A surface that mixes many acidic side chains with patches of hydrophobic ones poses a double problem: a binder has to cover the nonpolar groups without burying the nearby charges unpaired. That is the task for an antibody Fv at this largely helical site on a nitrogenase-associated protein from Pseudomonadota.

Target sequence: MATVHFWGKPGCQTNIRQQAILRAAGHELILHDLLHEAWSPQRLLDFFIDLPVEAWFNMNAPKVKSGEISPDLFDTSSALKAMIAEPILIRRPLIEIGTVRLAGFDAARLETLIGLNGKTVPDTCSASVAGHGGQAK

Starting Fv: VH: EVKLEESGGGLVQPGGSMKLSCVASRFTLSAKKINWVRQSPEKGLEWVAQIDIFFSIVATHYAESVKGRFTISRDDSKSSVYLQMNNLRAEDTGIYYCTGGQDGNWGQGTLVTVSA VL: DIVMTQAAPSVPVTPGESVSISCRSSKSVLQYRNYQEIYWFLQRPGQSPQLLIYRLKFRHSGVPDRFSGSGSGTAFTLRISRVEAEDVGVYYCMQKLDDLGTFGAGTKLELK

All structures and binding outcomes here are computed, not measured. Antibody residues are marked HC (heavy chain) or LC (light chain) and numbered sequentially along each chain; unmarked residues belong to the target. Each mutant is made from the running best, initially the starting Fv, and compared with it.

HC K33P, in CDR-H1, replaces a lysine that forms a salt bridge with D75 and a hydrogen bond to S77. The substitution is predicted to weaken binding and is dropped. The mutant cannot be placed reliably on the target, but proline can make neither interaction and may also distort the loop.

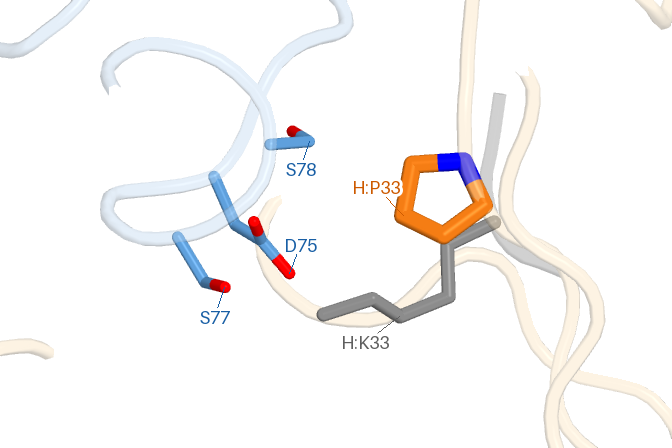
HC K33P beside D75, S77 and S78, with the old side chain in gray, the new one in orange and target residues in blue. Here and below, any dashes link polar atoms that lie close in one sampled model; the description keeps to bonds found in a majority of the models.

LC Y35D, in CDR-L1, replaces a tyrosine resting against L45, I49 and T76. It is predicted to improve binding and becomes the running best. The aspartate keeps L45 and I49 but leaves T76, while LC Y32 gains contact with L45 and loses its hydrogen bond to D46. A smaller side chain may give its neighbors room to settle.

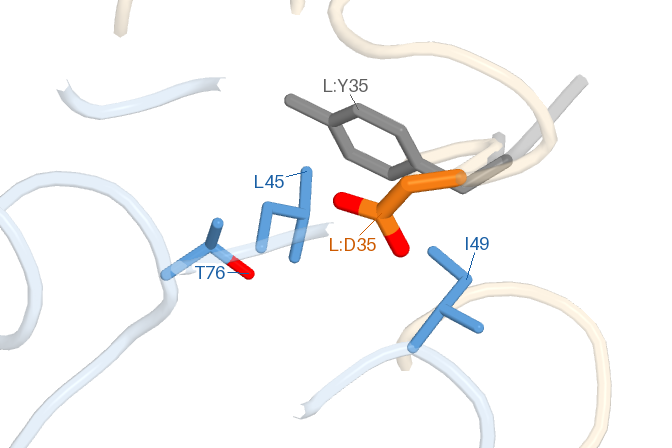
LC Y35D with target residues L45, I49 and T76.

LC F58H changes a CDR-L2 phenylalanine that lies across D50, L51 and P52. This is predicted to impair binding severely, and the phenylalanine stays. No dependable pose emerges; the smaller, more polar imidazole is probably a poor cover for this target loop.

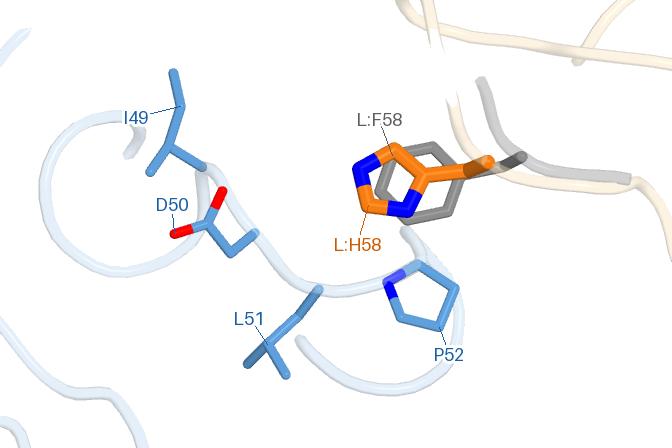
LC F58H beside the target segment from I49 to P52.

HC R26T removes a CDR-H1 arginine with no persistent target contact. Predicted binding is essentially unchanged, and the substitution is not kept. Threonine does not engage the target either, which fits the neutral result.

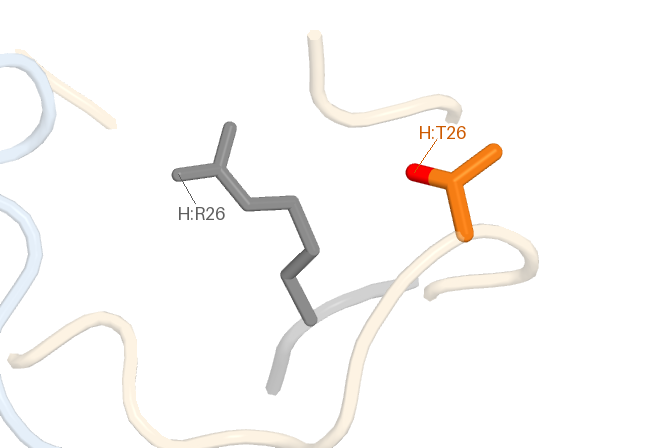
HC R26T, with the old binder laid onto the new pose and no target residue close enough to draw.

LC F58E exchanges the ring over D50, L51 and P52 for a carboxylate. The mutant is predicted to weaken binding greatly and is discarded. Its pose is uncertain, but lost packing and repulsion from D50 are plausible causes.

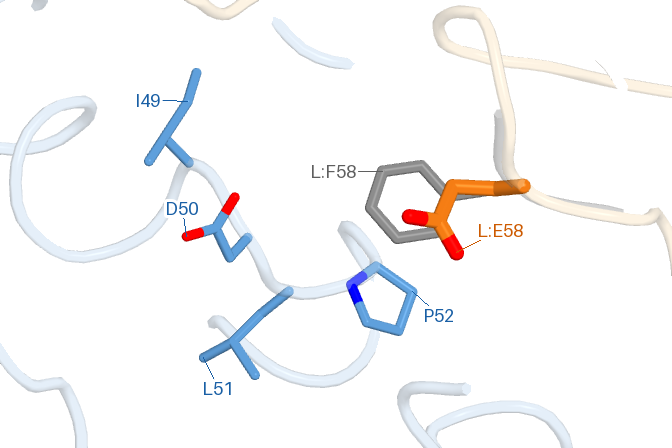
LC F58E laid onto the earlier design's pose, with I49, D50, L51 and P52.

LC R55Y alters a CDR-L2 arginine that hydrogen-bonds to T76 and the backbone of I49 and L51, and leans on W56. It is predicted to impair binding sharply, so the arginine remains. There is no trustworthy model of the new contacts, though a single hydroxyl is unlikely to replace a guanidinium group's several hydrogen-bond donors.

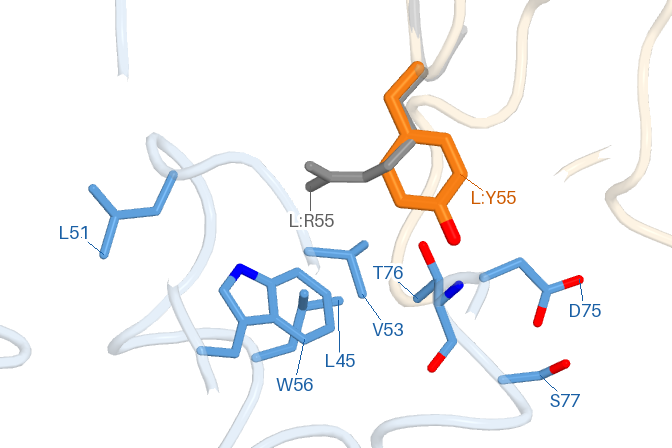
LC R55Y laid onto the earlier design's pose, with target residues including L51, W56 and T76.

HC I57T, in CDR-H2, replaces an isoleucine that has no lasting contact with the target. The change is predicted to strengthen binding and is carried forward. Threonine makes no steady contact either, so the contacts do not explain the gain.

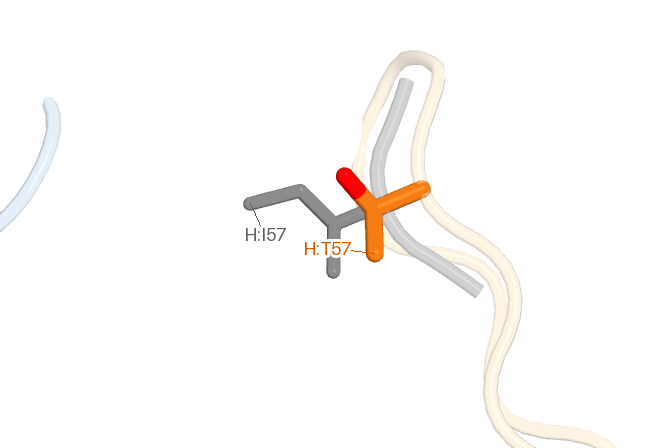
HC I57T, with no target residue near enough to draw.

LC D35G strips away the side chain touching L45 and I49. This is predicted to weaken binding, and aspartate is retained. Glycine only grazes I49, and new hydrogen bonds from LC N34 to Q42 and D46 apparently do not make up for the lost packing or a looser loop.

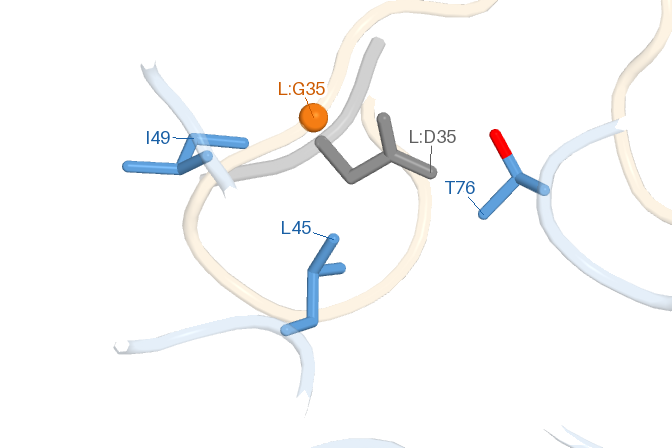
LC D35G beside L45, I49 and T76.

LC F58Y adds a hydroxyl to the ring covering D50, L51 and P52. Small as it is, the substitution is predicted to impair binding greatly and is rejected. Tyrosine still touches D50 and hydrogen-bonds to the I49 backbone, but it leaves L51 and P52, and LC K57 loses its salt bridge with D50. Together with the histidine and glutamate mutants, this suggests that the spot favors a wholly nonpolar ring.

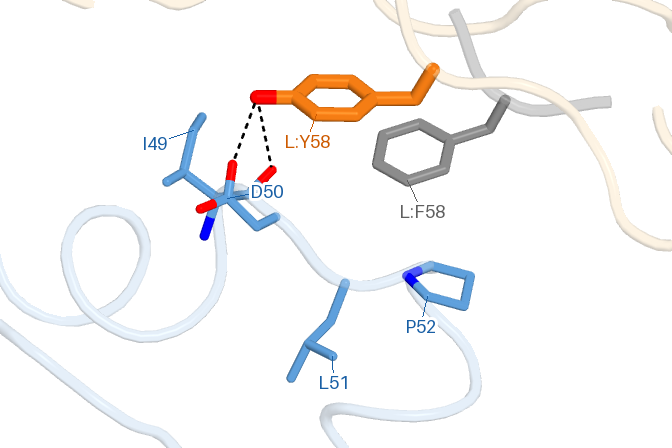
LC F58Y with target residues I49, D50, L51 and P52.

HC Q102R, in CDR-H3, replaces a glutamine that contacts F74 and D75 and hydrogen-bonds to the F74 backbone. Arginine is predicted to improve binding and joins the running best. It keeps those interactions and adds a salt bridge with E54, contact with D72 and a backbone-to-backbone hydrogen bond with L73. Among other changes, LC Y32 regains its bond to D46 and LC Y54 bonds to the V53 backbone, while LC K57 loses its pairing with D50. A long, positive side chain likely suits this acidic stretch.

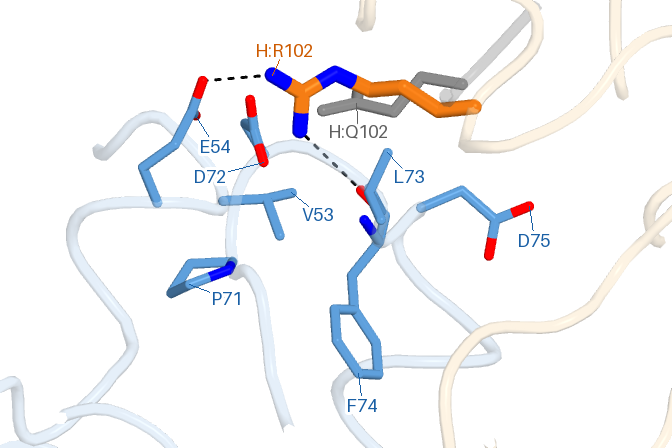
HC Q102R among target residues including E54, D72, L73, F74 and D75.

HC A31F/K33P is combined with LC D35Y. In the running best, HC A31 has no steady contact, HC K33 holds D75 and S77, and LC D35 touches L45 and I49. Together the substitutions are predicted to weaken binding severely, and none is kept. HC F31 reaches I69, F74 and A82, and LC Y35 adds T76, but HC P33 merely brushes D75 and S78, and HC R102 loses its contact with D72 and its bond to L73. Losing the lysine probably contributes, since that substitution is unfavorable alone.

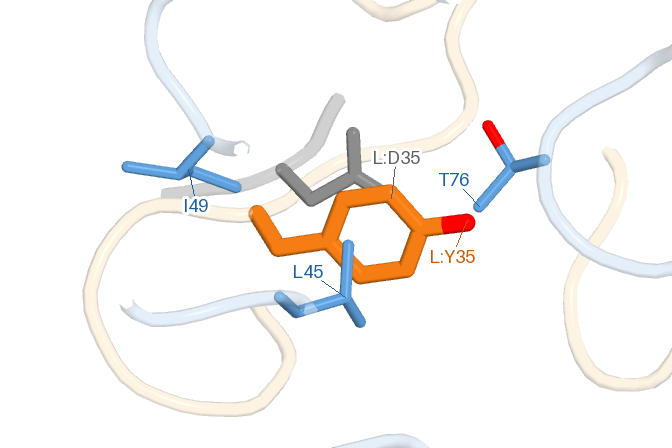
The LC D35Y substitution of the triple mutant, with L45, I49 and T76.

LC D35Y by itself replaces the aspartate lying against L45 and I49. It is predicted to impair binding and is dropped. Tyrosine contacts I49 and T76, while LC R55 loses both W56 and its hydrogen bond to T76, suggesting that the ring competes with the arginine for space.

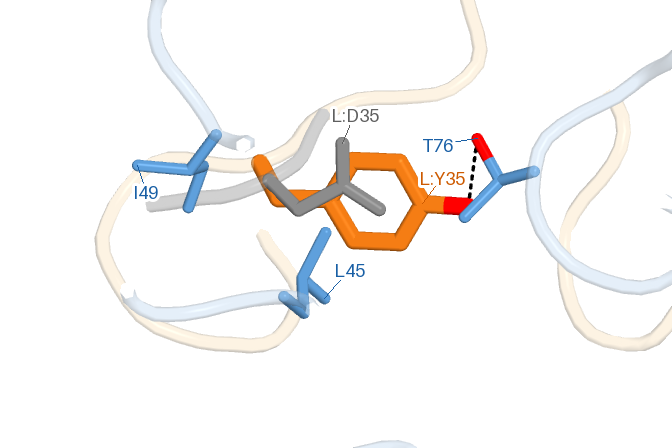
LC D35Y alone, beside L45, I49 and T76.

HC F55Y/V58I/D103F changes two CDR-H2 positions and one in CDR-H3. Of the old residues, only HC F55 steadily touches the target, at A85 and E86. The trio is predicted to strengthen binding and becomes the running best. HC Y55 keeps only A85, and the other two still make no steady contact. HC R26 gains a hydrogen bond to the G67 backbone and LC Y54 meets P52, while HC R102 loses its backbone bond to L73. The benefit may be indirect and cannot be assigned to any one substitution.

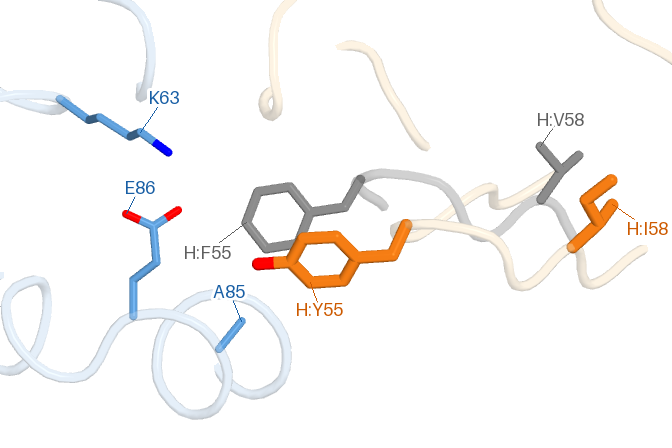
HC F55Y/V58I with target residues K63, A85 and E86.

LC Y32R/Y54M/R55E changes three contacting residues. LC Y32 lies against Q42, L45 and D46, hydrogen-bonding to D46. Framework residue LC Y54 covers P52 and V53 and bonds to E54 and the V53 backbone, while LC R55 engages I49, L51, W56 and T76. The mutant is predicted to weaken binding and is set aside. The pose shifts: LC R32 keeps only Q42, LC M54 skims P52 and E54, and LC E55 touches V53 and bonds to its backbone. The heavy chain gains hydrogen bonds to E68 and D72 but loses contacts at G67, I69 and A85. Lost aromatic packing and the charge reversal could both contribute.

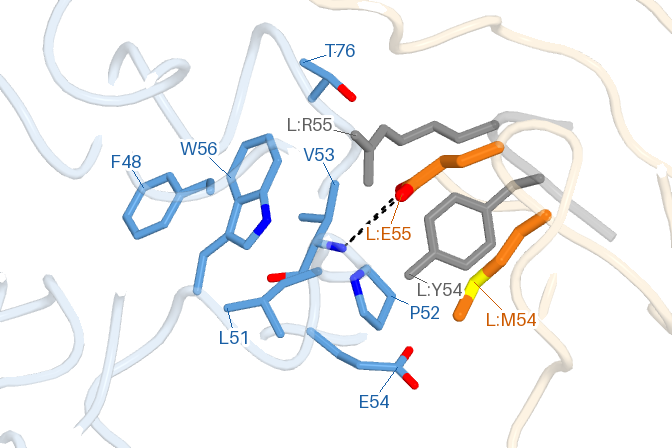
LC Y54M/R55E with target residues including P52, V53, E54, W56 and T76.

LC D35Y is now made in a running best whose aspartate touches only I49. Predicted binding stays about the same, and the aspartate is kept. Tyrosine contacts and hydrogen-bonds to T76, while LC R55 loses its own bond there. LC K96 loses its salt bridge with D75, but the like-charge approach of LC D99 to D75 also disappears, so gains and losses may cancel.

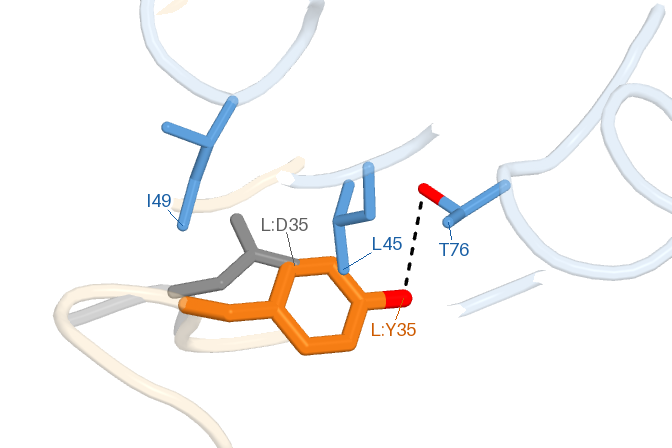
LC D35Y with target residues L45, I49 and T76.

The overall best design carries HC F55Y/I57T/V58I/Q102R/D103F and LC Y35D. These substitutions are predicted to improve binding greatly over the starting Fv, and the interface is modelled with confidence.

Final Fv: VH: EVKLEESGGGLVQPGGSMKLSCVASRFTLSAKKINWVRQSPEKGLEWVAQIDIFYSTIATHYAESVKGRFTISRDDSKSSVYLQMNNLRAEDTGIYYCTGGRFGNWGQGTLVTVSA VL: DIVMTQAAPSVPVTPGESVSISCRSSKSVLQYRNDQEIYWFLQRPGQSPQLLIYRLKFRHSGVPDRFSGSGSGTAFTLRISRVEAEDVGVYYCMQKLDDLGTFGAGTKLELK

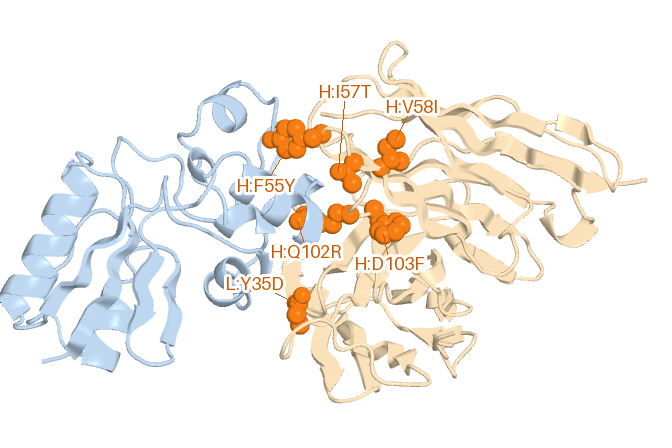
The whole final complex, with the target in pale blue, the binder in pale orange and side chains that differ from the start as orange spheres.

The predictions favor a binder that grips the I49 to P52 segment with a nonpolar ring, LC F58, and a multiple hydrogen-bond donor, LC R55. They also favor positive side chains facing the acids: HC K33 at D75 and HC R102 at E54. Tyrosines at LC 32 and LC 54 supply both packing and hydrogen bonds, though neither is tested alone. HC D52 pairs with K81 and HC F54 covers K81, A82 and A85 in the model, but both are untested. At LC 35, a compact side chain that still reaches I49 is preferred: aspartate beats glycine and, depending on the background, beats or matches tyrosine. The changes to avoid are polar groups at LC 58, even one hydroxyl, loss of the arginine at LC 55, and proline in place of the lysine at HC 33.